A tyrosine on one helix of the target, a metazoan tyrosine--tRNA ligase, lay between a group of basic residues and a hydrophobic patch running toward a loop. A 63-residue minibinder was modelled across this site, with its first and third helices facing it. All structures and effects here came from prediction, and none was confirmed by experiment.

Target sequence: MATSTDPPKSPTDPSSLTAEEKHHLITRNLQEVLGDDTLRKILPERNISIYWGTATTGKPHIAYFVCIAKISDFLKAGCAVTVLLADLHGYLDNLKAPWELLAHRVKYYEFIIKSMLESIGVPLEKLKFVRGTDYQLSREYTLDVYKMTSVVSQHDAKKAGAEVVKQVKFPLLSGLLYPGLQALDEEYLKVDAQFGGEDQRKIFTFAEKYLPRLRYKKRIHFMNP

Starting binder, the first parent sequence: SLDELFKIRARKMIKLLNDPNATEEEEDEFAEELKKLAKEYGEEFLWLVDVFEDGKEYRKKNQ

Folding the sequences together gives this model.
Amino acid sequence: MATSTDPPKSPTDPSSLTAEEKHHLITRNLQEVLGDDTLRKILPERNISIYWGTATTGKPHIAYFVCIAKISDFLKAGCAVTVLLADLHGYLDNLKAPWELLAHRVKYYEFIIKSMLESIGVPLEKLKFVRGTDYQLSREYTLDVYKMTSVVSQHDAKKAGAEVVKQVKFPLLSGLLYPGLQALDEEYLKVDAQFGGEDQRKIFTFAEKYLPRLRYKKRIHFMNP
Amino acid sequence: SLDELFKIRARKMIKLLNDPNATEEEEDEFAEELKKLAKEYGEEFLWLVDVFEDGKEYRKKNQ
């Protein structure tokens, strides 16, 4: 009965989106969603929180810009987004860089990612950056790392890291720690979901298996192609 | 400072990636400038070359 001559609401206003519209923005162009049923249960009640990590050890590549585009989708859908500047993971990945260089690189990565998102024009109020070492060196996190090592088999840790940790002739113990730390980051960043590329699938299923072993809830996982 | 120089170059990179009128010659000149800076100041500028080239490829795939 009421006629509407108002312009449509801005596509960047998440308060105007239905749960189905948010789900579409969140999941569009993803290759796979682990835990989509959980996502569909949450969205009618509240927005979700998501993290994406980059290990600051490698150069960006085309998937980096694809990740920036998805972060834009998440923010448009009203998600809180945490970018993890994973300096500790960069150190653990066969000691590619000394601590001083990692700290230096972290601020450049943060600047580039923030500037790219600003250039797209997405409001950044729900975007934050966290360095891994801001929480990963805490007493609580460290004790949970030891607890994780007490329940994870060498086989599972090696399998989970096969596509992510640099493969070398003489693998180091730090590579076996990598998947467990990534699983714990989901808890310590207090997120509902983690986002990454398809190469993360084994680490994501690892996290779904082992977080409950420490009495933490498993998370939703989003994978780009 | 090196931080300020990096930020100036990163901003120019983003501007070129978003500029529909940027020419291939302008983009090639910028990439060479970054390579020269890498020799003088460090790997961060080679890394920035790689970001720039990936950004151009992404733009091409999504036009």

## Variant 1: A10Q and E44T

Binder Ala10, in helix 1, rested against target Phe111. Glu44, in helix 3, hydrogen-bonded to target His104 and lay against Tyr108. The variant's affinity was estimated to be far below that of the parent sequence. No reliable complex emerged, so crowding by glutamine and loss of the acid remained untested explanations.

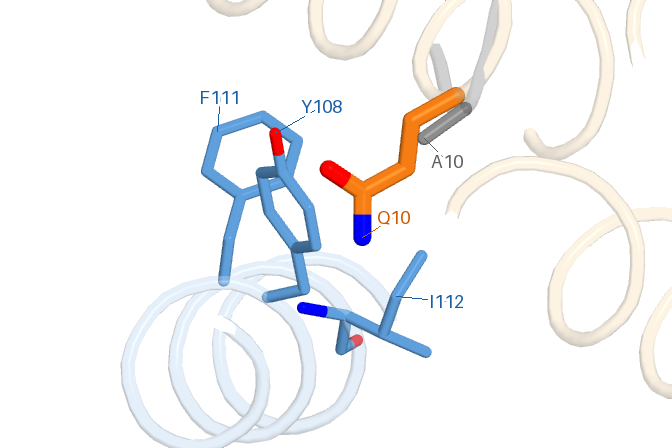
A10Q laid onto the parent's pose near target Tyr108, Phe111 and Ile112, with the old side chain gray, the new one orange and target residues blue. These views use one predicted model apiece and draw its polar contacts as dashes; the text goes by what most predictions agree on, which may be fewer bonds.

## Variant 2: G55P and E57V

In helix 3, Gly55 grazed target Phe65 and Glu57 leaned on target Ile62. What followed from replacing both was a severe predicted impairment of binding. The binder could not be placed with confidence. Proline lacks the backbone NH that a helix needs, making distortion a plausible cause.

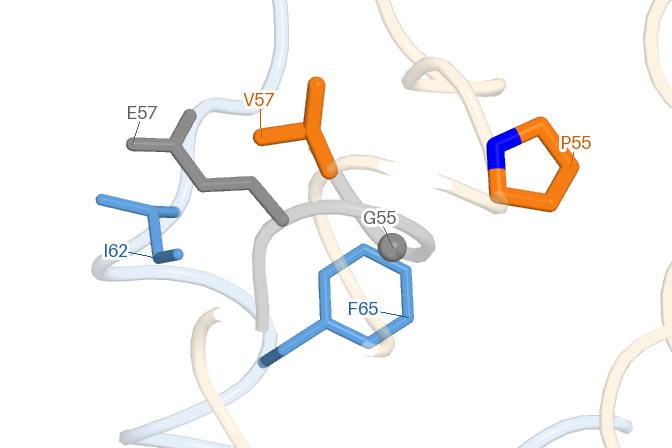
G55P and E57V laid onto the parent's pose near target Ile62 and Phe65.

## Variant 3: K7L and D50Q

Binder Lys7 lay against target Phe111, and Asp50 formed a salt bridge with Lys59 in the target's loop. Predicted binding went down relative to the parent sequence. Leu7 still met Phe111, but Gln50 found no steady partner, and binder Glu44 lost its hydrogen bond to His104. The missing polar interactions may have accounted for the drop.

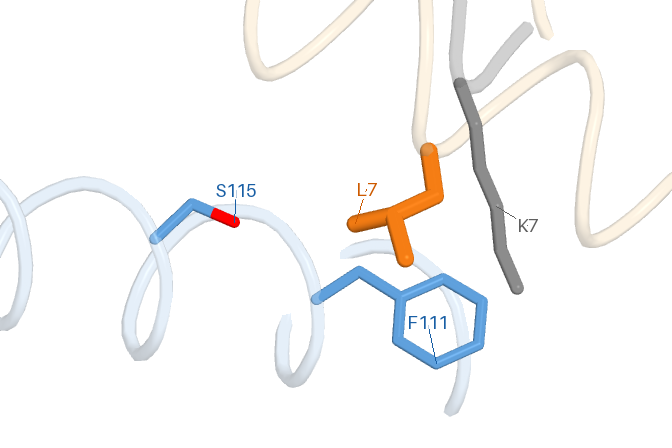
K7L beside target Phe111 and Ser115.

## Variant 4: Y58F and K61M

Binder Tyr58 covered target Ile62, Phe65 and Val66, while binder Lys61 only brushed Ile62. Computed affinity roughly matched that of the parent sequence, which was retained. Phe58 covered the same residues and Met61 settled against Ile62. The tyrosine hydroxyl appeared dispensable on this hydrophobic surface.

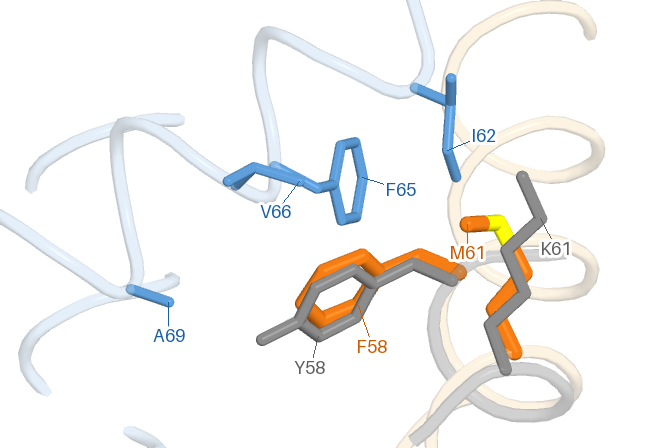
Y58F and K61M with target Ile62, Phe65, Val66 and Ala69.

## Variant 5: K7R and R11Q

Lys7 and Arg11, a turn apart in helix 1, both lay against target Phe111. Their replacement had an essentially neutral influence on predicted binding and was not kept. Arg7 stayed on the ring, while Gln11 only skimmed target Ser115 and Glu118. Binder Asp3 and Phe6 gained contact with Phe111 as Ala10 lost it, so the shifts may have cancelled out.

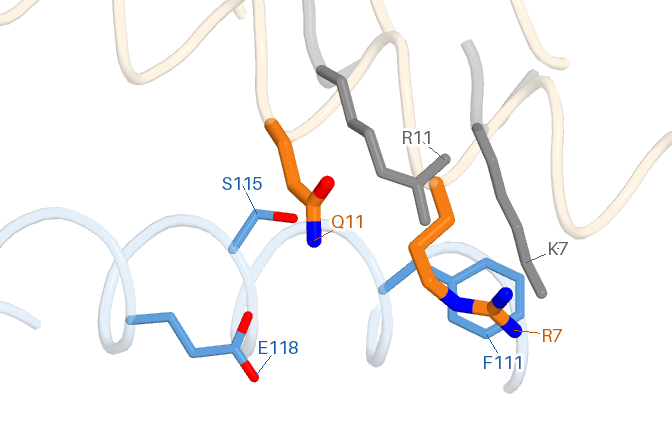
K7R and R11Q with target Phe111, Ser115 and Glu118.

## Variant 6: K7W and E44L

Binder Lys7 bordered target Phe111, and Glu44 held target His104 by a hydrogen bond. Swapping in tryptophan and leucine was predicted to leave a much weaker binder. The model gave no dependable arrangement to inspect. As in variant 1, the acid at position 44 was gone, though the bulky indole could also have interfered.

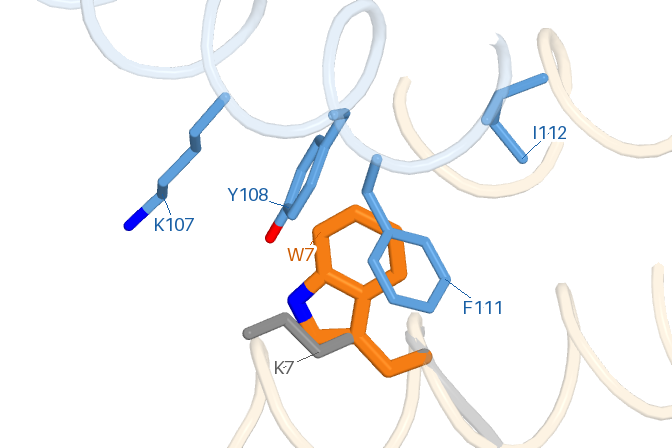
K7W laid onto the parent's pose near target Lys107, Tyr108, Phe111 and Ile112.

## Variant 7: D3Q and D54N

Binder Asp3 made a salt bridge with target Lys107 and a hydrogen bond to Tyr108. Asp54 hydrogen-bonded to the backbone of target His61 and Ile62 and also touched Phe65. Affinity was estimated to be lower than that of the parent sequence. Gln3 kept only glancing contact with its partners, while Asn54 bonded to the backbone of target Pro60 instead. Either change could have carried the cost.

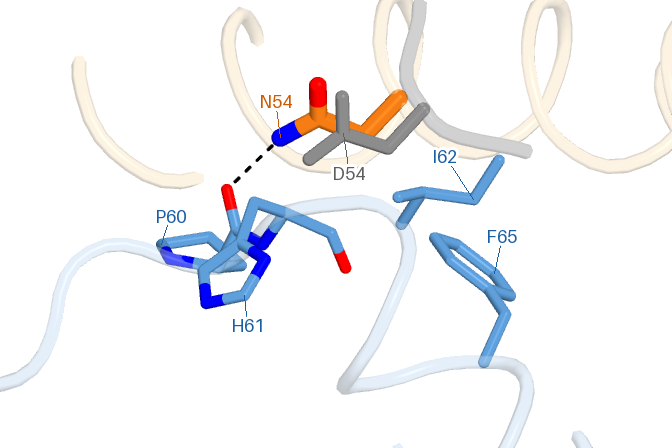
D54N with target Pro60, His61, Ile62 and Phe65.

## Variant 8: E43K and D54N

Binder Glu43 paired with target Arg105, and Asp54 bonded to the target's backbone at His61 and Ile62. The replacements had little net effect on modelled binding, and the parent sequence stood. Lys43 had no stable contact, and Asn54 again turned to Pro60. The Glu43 salt bridge thus seemed expendable, and D3Q became the likelier cause of the loss in variant 7.

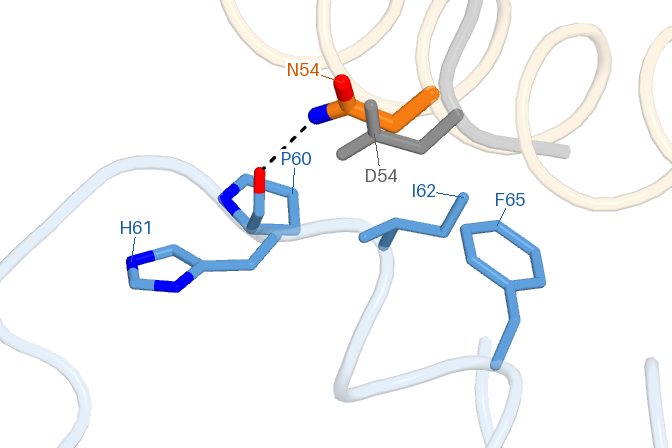
D54N beside target Pro60, His61, Ile62 and Phe65.

## Variant 9: L17F and E44K

Leu17, in helix 1, rested on target Phe65, and binder Glu44 met target His104 and Tyr108. Predicted binding fell sharply against the parent sequence, and the placement of the binder was uncertain. Lysine would have brought positive charge near target Arg105, although the larger ring at position 17 might also have fitted poorly.

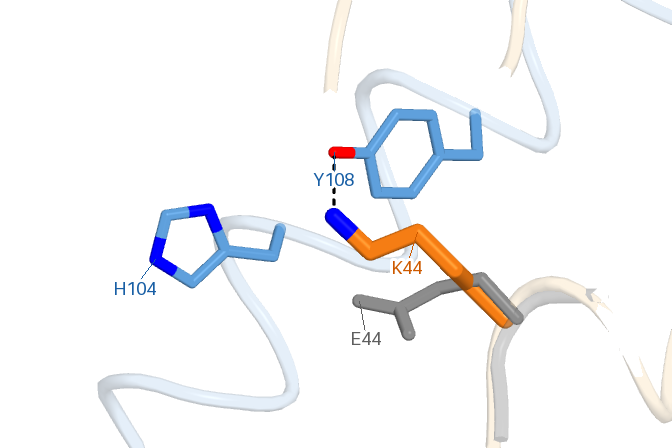
E44K near target His104 and Tyr108.

## Variant 10: R11K and V51L

Binder Arg11 lay against target Phe111, and Val51, in helix 3, touched target Pro60 and Phe65. Computed affinity increased relative to the parent sequence. Lys11 kept the Phe111 contact, while Leu51 held valine's partners and also reached target Ile112 and Met116. Fuller occupation of this hydrophobic hollow was the likely reason, though V51L was not tested alone. This variant became the parent sequence.

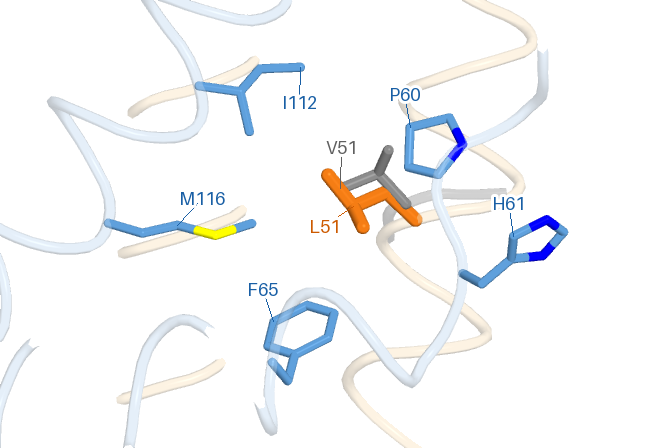
V51L among target Pro60, His61, Phe65, Ile112 and Met116.

## Variant 11: E44I and G55A

Binder Glu44 still hydrogen-bonded to target His104 and touched Tyr108, and Gly55 sat at the edge of target Phe65. The replacements were predicted to disfavor binding. Ile44 kept Tyr108 but could not form the hydrogen bond. Ala55 met Phe65, while binder Glu57 lost Ile62. The added nonpolar contact apparently did not make up for these losses.

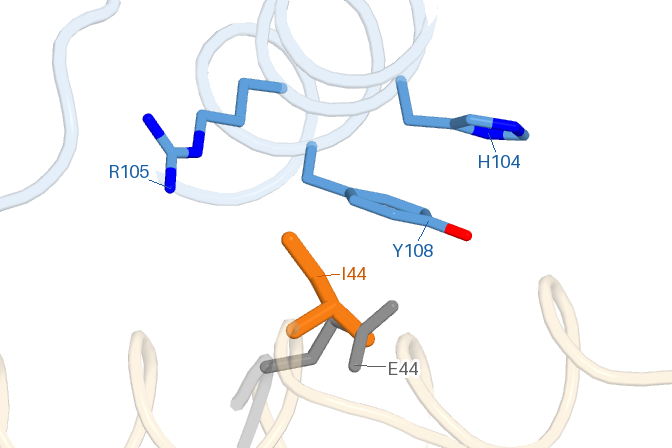
E44I with target His104, Arg105 and Tyr108.

## Variant 12: D3E and K11E

Binder Asp3 engaged target Lys107 and Tyr108, and Lys11 lay along target Phe111. Swapping in two glutamates was expected to give a weaker binder than the parent sequence. Glu11 remained on Phe111, but Glu3 lost both the salt bridge and the hydrogen bond. Side-chain length seemed to matter at position 3, though the charge reversal at 11 may have contributed.

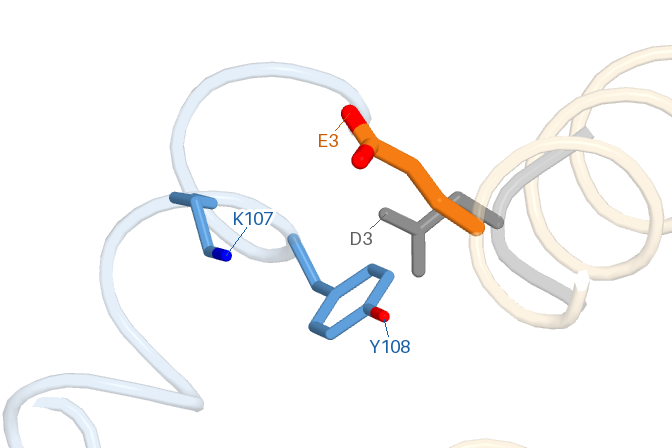
D3E beside target Lys107 and Tyr108.

## Variant 13: K7E and D54A

Binder Lys7 touched target Phe111, while Asp54 lay against target His61 and Ile62 and bonded to the latter's backbone. Affinity was estimated to be higher than that of the parent sequence. Glu7 kept Phe111, and Ala54 kept His61 without the hydrogen bond. Binder Trp47 gained hydrogen bonds to target Tyr109 and the backbone of target Gly58, and binder Asp50 met Pro60. Alanine may have let helix 3 settle against the loop, and glutamate may have suited the basic surroundings. Both were carried forward.

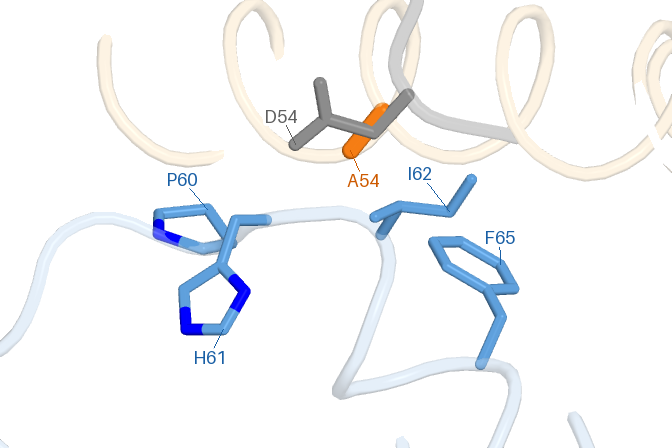
D54A with target Pro60, His61, Ile62 and Phe65.

## Variant 14: L2I and E44D

Binder Leu2 grazed target Tyr108, and Glu44 touched that ring while bonding to target His104. What followed was a predicted enhancement of binding. Ile2 remained peripheral, whereas Asp44 kept glutamate's partners and added a salt bridge with target Arg105. The shorter acid probably placed its charge better, consistent with the losses in variants that lacked an acid here. This became the parent sequence.

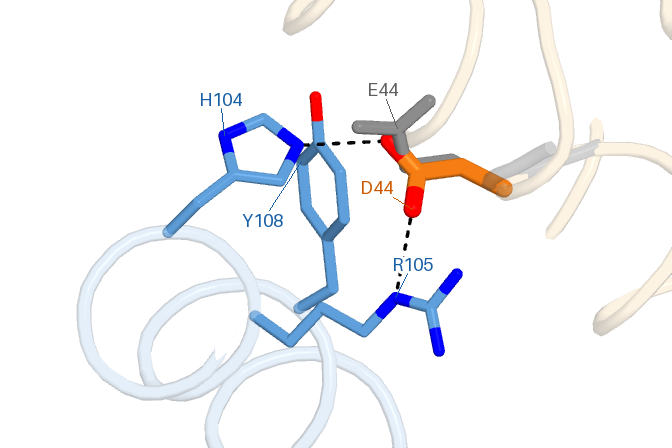
E44D with target His104, Arg105 and Tyr108.

## Variant 15: L17F and G55R

Binder Leu17 rested on target Phe65, which Gly55 only brushed. Modelled binding dropped far below that of the parent sequence. Both new side chains met Phe65, while binder Ala54 lost that ring and Asp3 lost some contact with Tyr108. Crowding around Phe65 was plausible, but the contacts did not explain so large a fall.

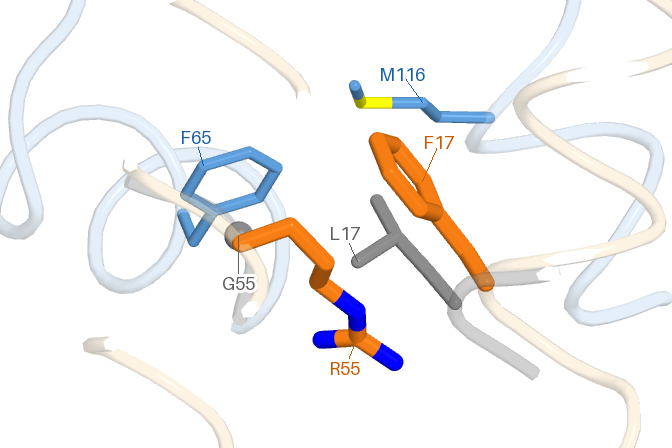
L17F and G55R near target Phe65 and Met116.

## Variant 16: D3I and F6L

Binder Asp3 bonded to target Lys107 and Tyr108, and Phe6 lay across target Tyr108 and Ile112. Computed affinity decreased greatly relative to the parent sequence. Ile3 touched only target His104, and Leu6 no longer reached Ile112. Helix 1 had given up both polar and hydrophobic contacts, which probably acted together.

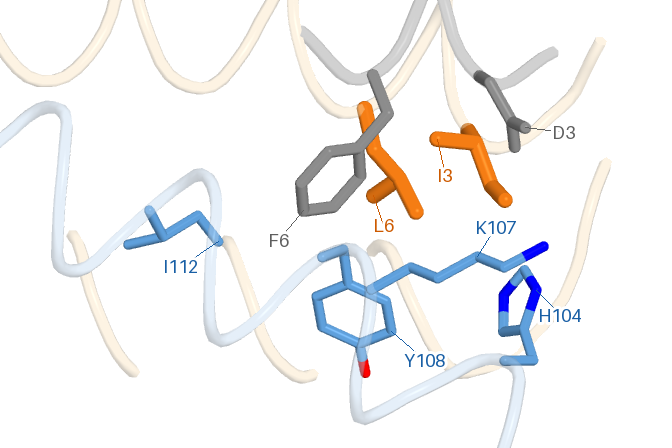
D3I and F6L with target His104, Lys107, Tyr108 and Ile112.

## Variant 17: F6I and Y58L

Binder Phe6 spanned target Tyr108 and Ile112, and binder Tyr58 covered target Ile62, Phe65 and Val66. The replacements were predicted to disfavor binding strongly, and no trustworthy complex was obtained. Smaller aliphatic side chains may have covered these surfaces poorly, though their separate effects were unknown.

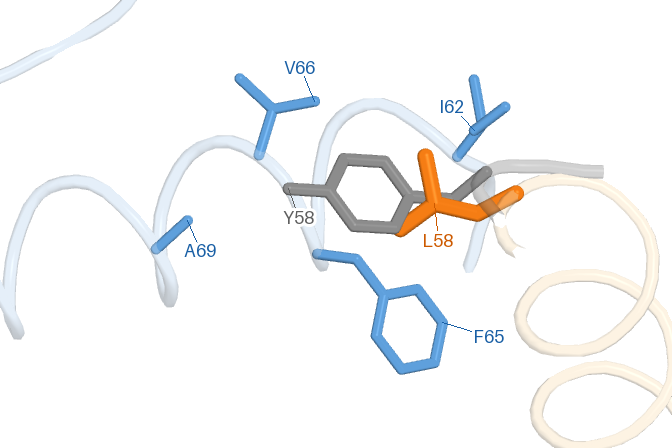
Y58L laid onto the parent's pose near target Ile62, Phe65, Val66 and Ala69.

## The resulting design

Variant 14 was the best overall. It carried L2I, K7E, R11K, E44D, V51L and D54A, and was predicted to bind far better than the starting binder, with a confidently modelled interface.

Final sequence: SIDELFEIRAKKMIKLLNDPNATEEEEDEFAEELKKLAKEYGEDFLWLVDLFEAGKEYRKKNQ

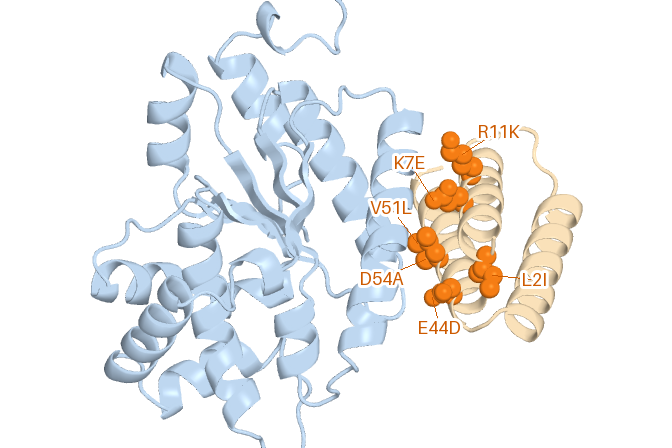
The final complex, with the target pale blue, the binder pale orange and side chains that differ from the start as orange spheres.

## What the target wanted

Replacements always came in pairs, so these preferences were inferences. The predictions favored short acids on either side of target Tyr108: binder Asp3 toward Lys107, and Asp44 toward His104 and Arg105. Along the hydrophobic patch they favored phenylalanine at binder position 6, leucine at 51 reaching Ile112 and Met116, and an aromatic ring at 58 over Ile62, Phe65 and Val66. Near the target's loop, the best design had a small alanine at 54 and Trp47 bonding to target Gly58 and Tyr109. Binder positions 7, 11 and 43 appeared more tolerant.

The predictions argued against removing the acid at binder position 44, replacing Asp3 even with glutamate, or trading the rings at 6 and 58 for aliphatic side chains. Variants that enlarged Leu17 or Gly55 beside target Phe65, or put proline in helix 3, also fared poorly.